Binder replacements on an Acanthoscelides obtectus homeobox protein

The binder covers one face of a helix in a homeobox domain-containing protein from Acanthoscelides obtectus, along with a neighbouring loop. This surface mixes aromatic and leucine side chains with positively charged lysines and arginines. Every structure and binding effect described here is computed, and none is measured.

Target sequence: MVLIYVSAPKTSNRRSRKPGLDRKPRQAYSAKQLERLETEFKLDKYLSVSKRMELSKALNLTEVQIKTWFQNRRTKWKKQLTTRLIQ

Starting design, a 94-residue minibinder: PSLMDKIKNKFLEFANLRKTAKNTKAAKKALKKILGRIVELAEKIIDEGPSKKEKKILIAILELAKEFDDLDDDDDDDEEIDKLMIKILELLAQ

Predicted structure:
Amino acid sequence: MVLIYVSAPKTSNRRSRKPGLDRKPRQAYSAKQLERLETEFKLDKYLSVSKRMELSKALNLTEVQIKTWFQNRRTKWKKQLTTRLIQ
Amino acid sequence: PSLMDKIKNKFLEFANLRKTAKNTKAAKKALKKILGRIVELAEKIIDEGPSKKEKKILIAILELAKEFDDLDDDDDDDEEIDKLMIKILELLAQ
């Protein structure tokens, strides 16, 4: 039995990817979106609900996407600081 | 006051809030924000070049901050958090 055939079917249509596809979503952020997210992170590592809603509208991203981005960015921030301390 | 004095004072604020506040989502969010401010102060000390004693304190603080940020709405990770808090308080008292 060749498991490759079961796990290989993928579509090339990225814009039509739907919840029915069994793959983990990866958010590709535009350069403008990333620039704004990084600017806001430098100002405040933890977003208020109101700022998260503002960014969601301004960047055309869901509040969950913004919340997740900040969570991941804080993890990166602490890892970088730890690496600098241990060197 | 020095940057390390600011960290000490802010960490005492964190420790007191954790001991006295109800275990709610709002309390956890406030605690995460206080730790975030402590890590910002730690970053400044790291930029300036921490002493050997300061490095030991900051490593423990970053470990706590990572563990506390990983908490979801579930509060079952109290033992590890409390162990790290005690370690940091001991280091700050020296």
């Amino acid at each position: 039995m060749v498991l490759i055939y079961v796990s290989a079917p993928k579509t090339s249509n990225r814009r039509s990817r739907k919840p029915g596809l069994d793959r983990k979503p990866r958010q590709a952020y535009s350069a403008k979106q990333l620039e704004r997210l990084e600017t806001e992170f430098k100002l405040d590592k933890y977003l208020s609900v109101s700022k998260r809603m503002e960014l969601s509208k301004a960047l055309n991203l869901t509040e969950v996407q913004i919340k997740t981005w900040f969570q991941n960015r804080r993890t990166k921030w602490k890892k970088q600081l730890t690496t600098r301390l241990i060197q | 006051p020095s940057l390390m004095d600011k960290i000490k004072n802010k960490f005492l604020e964190f420790a007191n809030l954790r001991k006295t506040a109800k275990n709610t989502k709002a309390a956890k969010k406030a605690l995460k924000k206080i730790l975030g401010r402590i890590v910002e102060l730690a970053e400044k000390i790291i930029d300036e070049g921490p002493s050997k004693k300061e490095k030991k304190i900051l490593i423990a603080i970053l470990e706590l901050a990572k563990e506390f940020d990983d908490l979801d709405d579930d509060d079952d990770d109290d033992e590890e958090i409390d162990k790290l808090m005690i370690k940091i308080l001991e280091l700050l008292a020296q």

At the start, the binder's helix 2 runs from the target's Lys45 and Tyr46 past Trp77 and Leu81 to Arg84. Its helix 3 lies against the target's Arg74, Lys78, Leu81, Thr82 and Leu85. Each step makes replacements in the running best binder and is compared with it.

Step 1 combines Lys32Arg and Glu43Val, and ranks far worse. The binder's Lys32 rested on the target's Tyr46, while its Glu43 hydrogen-bonded to the target's Trp77 and lay against Leu81. Valine cannot form that bond, but the variant has no reliable pose, so the cause remains uncertain.

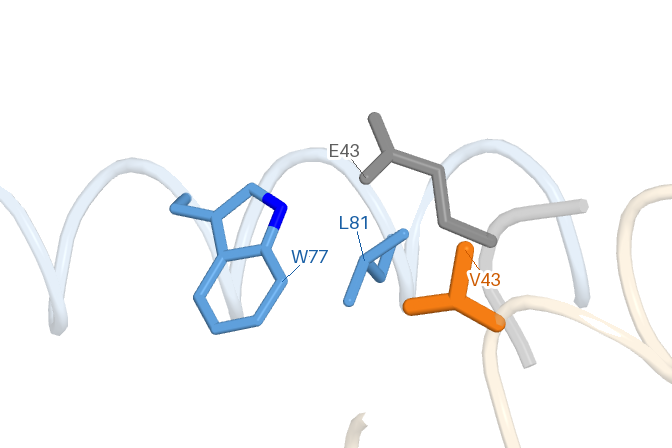
Glu43Val near the target's Trp77 and Leu81, with the old side chain gray, the new one orange and target residues blue. Throughout, dashed lines are the polar contacts of just the one model drawn; the discussion ignores those that don't recur across predictions.

In step 2, Val39Trp with Leu62Val is predicted to bind far worse. The tryptophan extends valine's contact with the target's Trp77 to Lys78 and Leu81. Val62, however, only grazes the target's Thr82 and Leu85, where leucine sat against Lys78, Leu81 and Thr82. The binder's Asp69 also loses its bonds to the target's Tyr46 and Arg74. Moving bulk between the helices may disturb their seating.

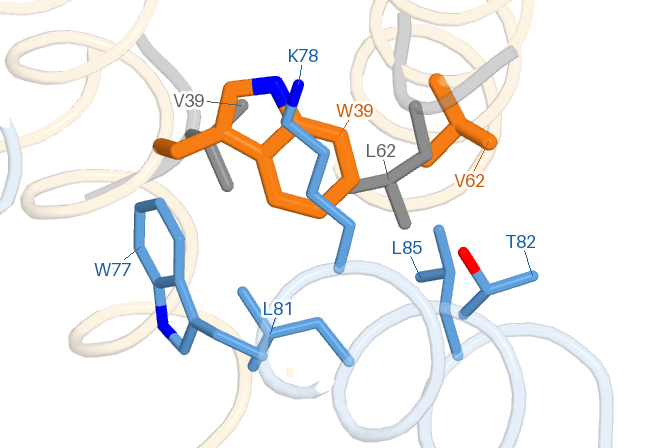
Val39Trp and Leu62Val with the target's Trp77, Lys78, Leu81, Thr82 and Leu85.

Lys32Arg and Glu43Arg, in step 3, underperform by a wide margin in silico. No dependable pose emerges. Exchanging the acid beside the target's Trp77 for a positive side chain plausibly suits this basic helix poorly, though the shared Lys32Arg could also contribute.

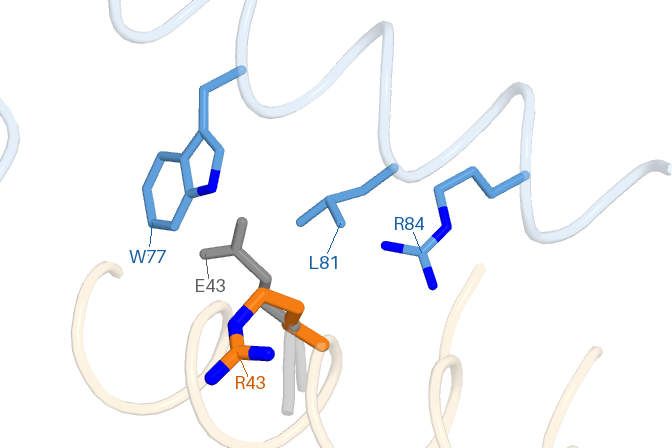
Glu43Arg with the target's Trp77, Leu81 and Arg84.

Step 4 pairs Lys29Trp with Glu43Phe and ranks far worse. Where lysine made only glancing contact, Trp29 lies on the target's Tyr46, Leu47 and Ser48 and hydrogen-bonds to the Leu47 backbone. Phe43 meets the target's Trp77, Gln80, Leu81 and Arg84, but gives up the hydrogen bond to Trp77. Broader contact apparently does not make up for what changes.

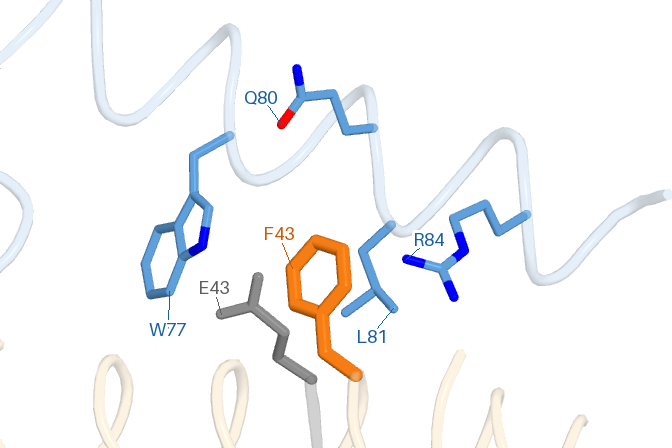
Glu43Phe with the target's Trp77, Gln80, Leu81 and Arg84.

The replacements of step 5, Lys32Arg and Asp47Glu, are predicted to be strongly deleterious. Arg32 rests on the target's Tyr46 as lysine did. Glu47 hardly reaches the target's Arg84, with which aspartate formed a salt bridge. The charge is unchanged, so side-chain length may matter here, although Lys32Arg cannot be cleared.

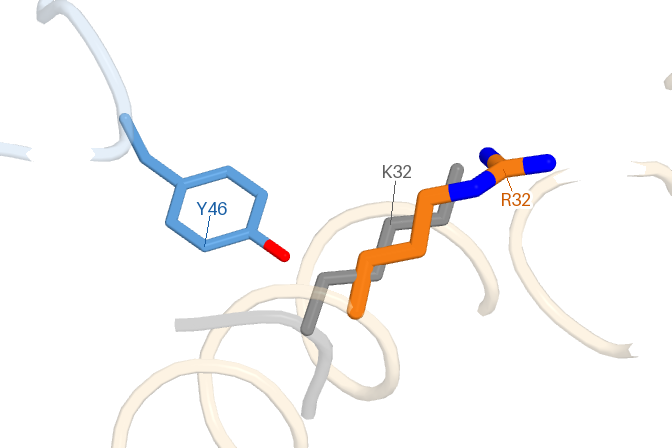
Lys32Arg beside the target's Tyr46.

With Ala65Gly and Asp70Ala, step 6 ranks worse. Glycine largely gives up alanine's contact with the target's Lys78, while binder position 70 has no stable contact in either form. The binder's Asp69 trades its bonds to the target's Tyr46 and Arg74 for a hydrogen bond to Thr75. Glycine's flexibility or the lost negative charge could be responsible.

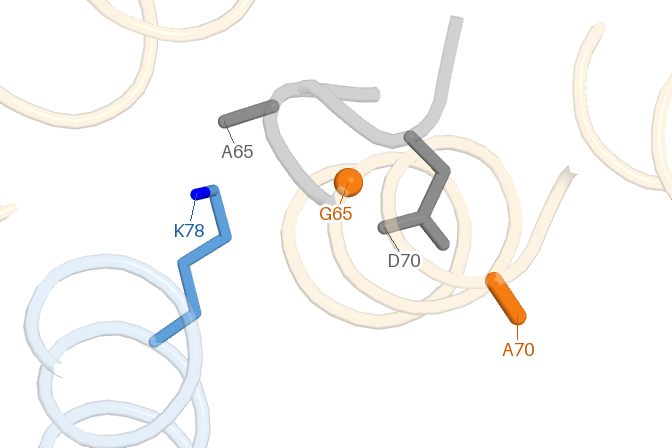
Ala65Gly and Asp70Ala, with the target's Lys78.

Step 7 tries Glu40Asp and Glu43Gln, and is predicted to bind far worse. The shorter Asp40 still touches the target's Trp77 but loses glutamate's packing and salt bridge with Lys45. Gln43 keeps the hydrogen bond to Trp77 and the contact with Leu81, while the binder's Asp69 loses its bond to the target's Tyr46. Weaker charge pairing at either replaced position is a reasonable suspect.

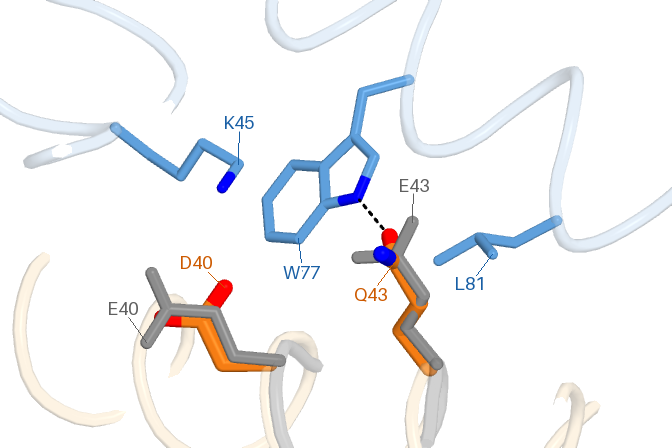
Glu43Gln and Glu40Asp with the target's Lys45, Trp77 and Leu81.

Lys33Glu and Ile46Leu make up step 8, which underperforms heavily in silico. Glu33 settles on the target's Tyr46, which lysine only brushed. The binder's Leu46 meets the target's Leu81, Arg84 and Leu85 just as isoleucine did, and its Leu62 loses touch with the target's Thr82. These small changes do not explain so large a drop.

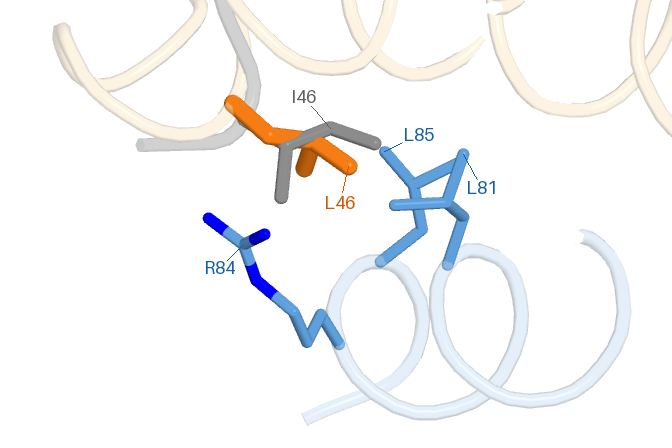
Ile46Leu with the target's Leu81, Arg84 and Leu85.

In step 9, Ile34Arg with Leu58His ranks far worse, and the pose becomes uncertain. The binder's Leu58 lay against the target's Leu85, a nonpolar partner that probably suits histidine less well. Its Ile34 had no lasting target contact, so arginine there might act through the binder's own fold.

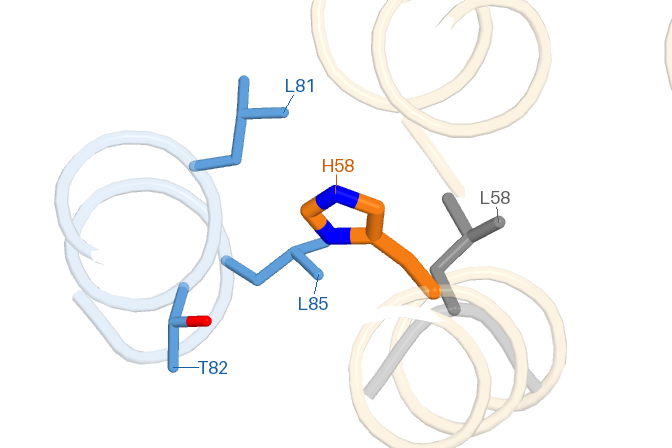
Leu58His, with the variant laid onto the earlier design's pose, near the target's Leu81, Thr82 and Leu85.

Step 10 brings Gly36Ile and Glu43Asn, and is predicted to bind far worse. Isoleucine reaches the target's Lys45 and Tyr46, whereas glycine only skimmed Tyr46 and Trp77. The shorter, neutral Asn43 stays on the target's Leu81 but loses the hydrogen bond to Trp77. That loss may outweigh the added packing, though neither replacement is tested alone.

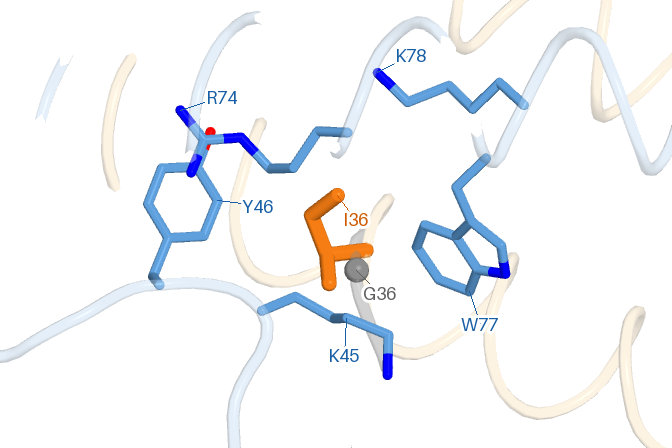
Gly36Ile with the target's Lys45, Tyr46, Arg74, Trp77 and Lys78.

Lys32Ala and Leu62Glu, in step 11, are predicted to be strongly deleterious. The variant cannot be placed with confidence. Alanine removes most of the side chain that leaned on the target's Tyr46, and glutamate puts a charge where leucine fitted among the target's Lys78, Leu81 and Thr82. Burying that charge would probably be costly.

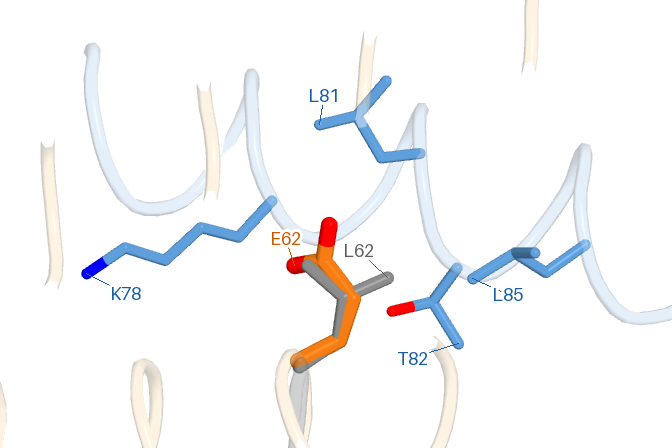
Leu62Glu with the target's Lys78, Leu81, Thr82 and Leu85.

Step 12 combines Ile59Leu and Asp69Glu, and ranks better. Leu59 keeps isoleucine's contact with the target's Leu85. Glu69 retains the salt bridges to the target's Arg74 and Lys78 and now lies along Arg74, giving up the hydrogen bond to Tyr46 and the packing on Lys78. The longer acid may fit this basic pair more comfortably, but leucine could share the credit. Both replacements enter the running best.

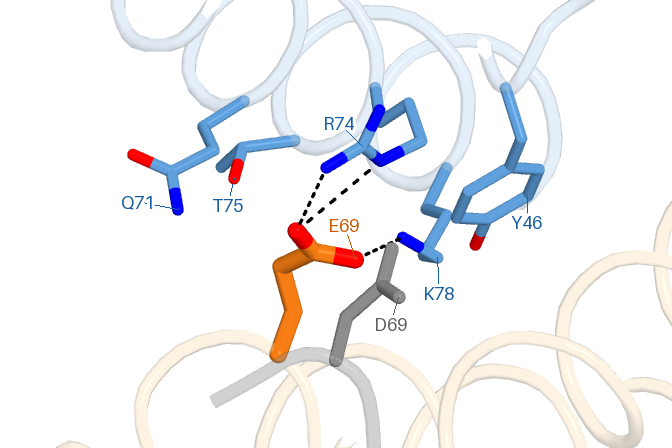
Asp69Glu with the target's Tyr46, Gln71, Arg74, Thr75 and Lys78.

Step 13, Leu58Gln with Leu59Ile, ranks far worse and yields no trustworthy pose. Both binder leucines touched the target's Leu85. Isoleucine at 59 made that contact in the starting design, so suspicion falls more on the polar glutamine at 58, in keeping with the earlier histidine.

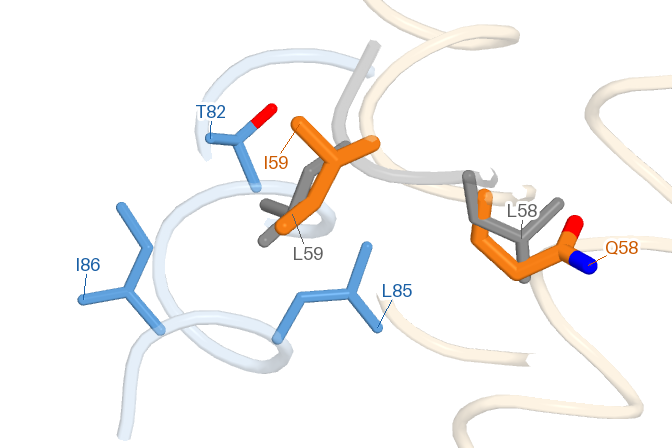
Leu59Ile and Leu58Gln with the target's Thr82, Leu85 and Ile86.

With Lys29Glu and Gly36Val, step 14 outperforms the running best in silico. Lys29 had no consistent contact, whereas Glu29 hydrogen-bonds to the target's Tyr46. Val36 nestles against the target's Lys45, Tyr46 and Trp77, where glycine offered almost nothing. The pose shifts, and the binder's Lys32 comes back onto Tyr46. Filling the space between the target's loop and helix may help, as may the new bond. Both replacements are carried forward.

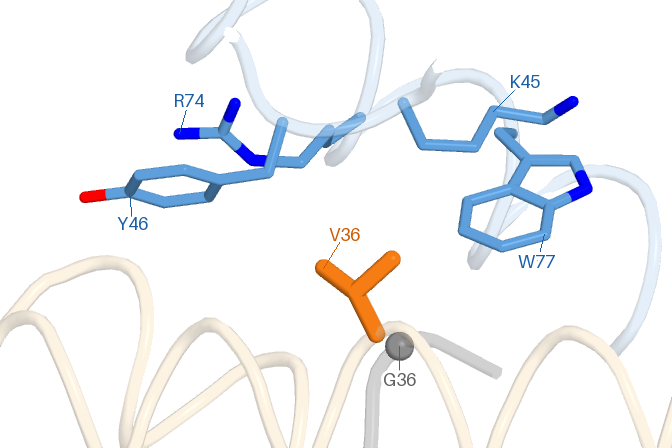
Gly36Val with the target's Lys45, Tyr46, Arg74 and Trp77.

Leu17Tyr and Lys33Arg, in step 15, are predicted to be neutral. Binder position 17 makes no stable target contact with either side chain. Arg33 keeps lysine's contact with the target's Tyr46 and adds hydrogen bonds to the backbone of Tyr46 and Leu47, perhaps merely replacing bonds to water. Neither replacement is kept.

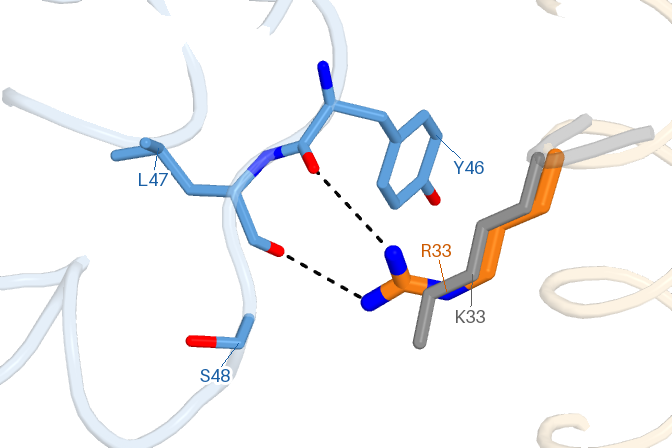
Lys33Arg with the target's Tyr46, Leu47 and Ser48.

Step 16 pairs Ala21Ser with Ala65Gly and ranks about the same, leaving the running best unchanged. Position 21, in a binder loop, does not engage the target. By now Ala65 only grazes the target's Lys78, as does glycine. There may be less to lose here than in step 6, or Asp70Ala may have caused that earlier decline.

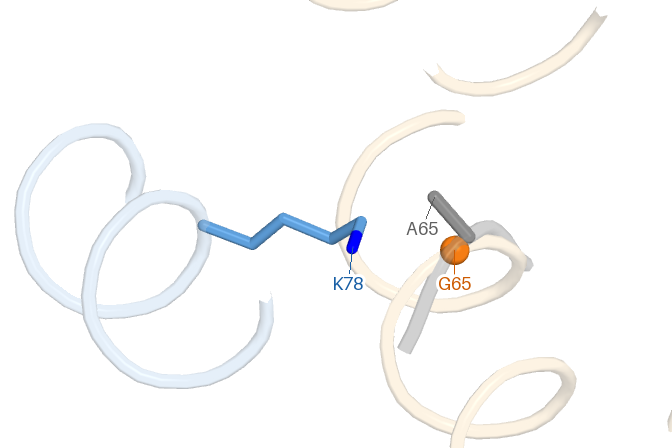
Ala65Gly beside the target's Lys78.

In step 17, Lys33Arg with Ser51Thr performs about equally in silico and is not retained. Arg33 again bonds to the backbone of the target's Tyr46 and Leu47, while binder position 51 stays out of steady contact. The binder's Glu29 loses its bond to Tyr46, and its Val36 leaves the target's Lys45, so gains and losses may cancel.

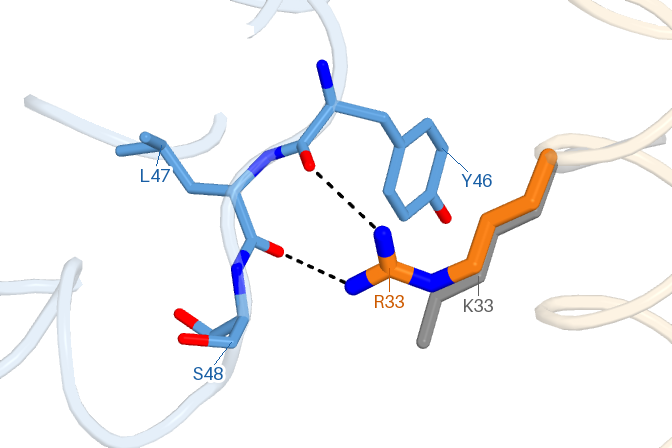
Lys33Arg near the target's Tyr46, Leu47 and Ser48.

Step 18, Lys33Arg with Asp82Asn, is predicted to be neutral and is also set aside. Arg33 bonds to the backbone of the target's Tyr46, and the binder's Ala65 backbone gains a bond to the target's Lys78. The same Glu29 and Val36 contacts disappear as in step 17. Position 82, on the binder's helix 4, has no lasting target contact either way.

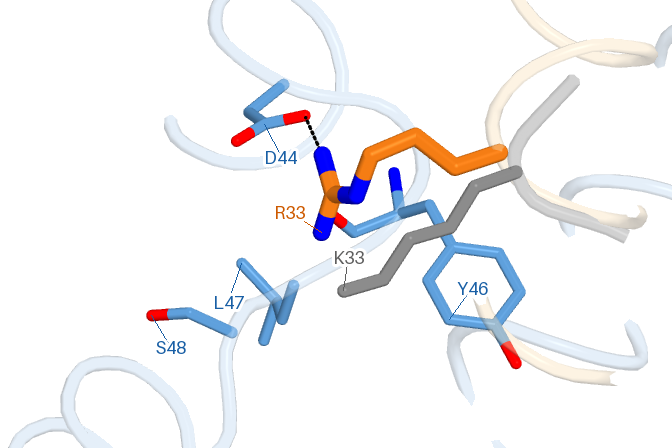
Lys33Arg with the target's Asp44, Tyr46, Leu47 and Ser48.

Glu40Met and Glu43Lys, in step 19, rank far worse. The binder's Glu40 lay on the target's Lys45 and Trp77, and its Glu43 bonded to Trp77 and touched Leu81. The variant adopts a different pose in which neither new residue holds a target contact. Removing both acids and adding a positive charge probably makes this face a poor match for the basic site.

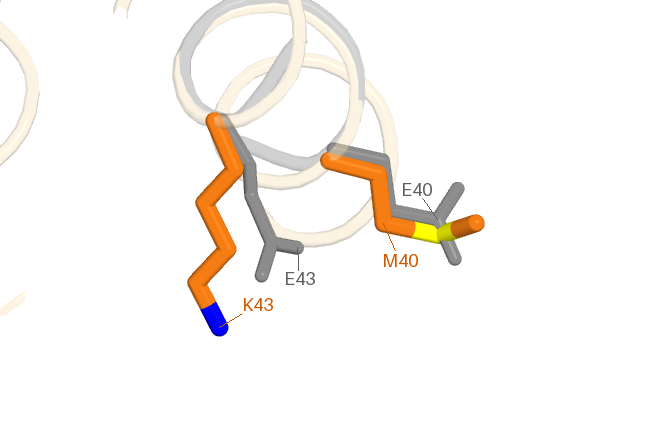
Glu43Lys and Glu40Met, with the old binder laid onto the new pose and no target residue close enough to draw.

The best design overall is that of step 14, carrying Lys29Glu, Gly36Val, Ile59Leu and Asp69Glu. It ranks far better than the start, and its interface is predicted with confidence.

Final design: PSLMDKIKNKFLEFANLRKTAKNTKAAKEALKKILVRIVELAEKIIDEGPSKKEKKILLAILELAKEFEDLDDDDDDDEEIDKLMIKILELLAQ

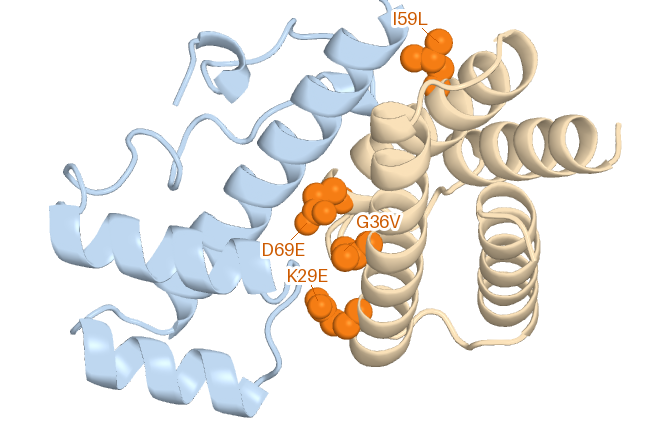
The whole final complex, with the target pale blue, the binder pale orange and side chains that differ from the start as orange spheres.

For this target, the predictions favor nonpolar packing flanked by acids. On the binder, Val36 and Val39 cover the target's Trp77, while Ile46, Leu58, Leu59 and Leu62 gather around the target's Leu81 and Leu85. The binder's Glu29, Lys32 and Lys33 surround the target's Tyr46.

The favored acids differ in reach. The binder's Glu40 lies across the target's Lys45 and Trp77, and its Glu43 hydrogen-bonds to Trp77. Its Asp47 pairs with the target's Arg84, its Glu69 with Arg74 and Lys78, and its Asp72 with Lys18. Every variant that replaces Glu43 ranks far worse, although each carries a second replacement.

With the same caution about paired replacements, the predictions argue against polar side chains at binder position 58, a smaller or charged one at 62, a shorter acid at 40 and a longer one at 47. Added contact is not enough by itself: variants with large aromatics at 29, 39 or 43 rank far worse, and those with arginine at 33 bring no predicted gain.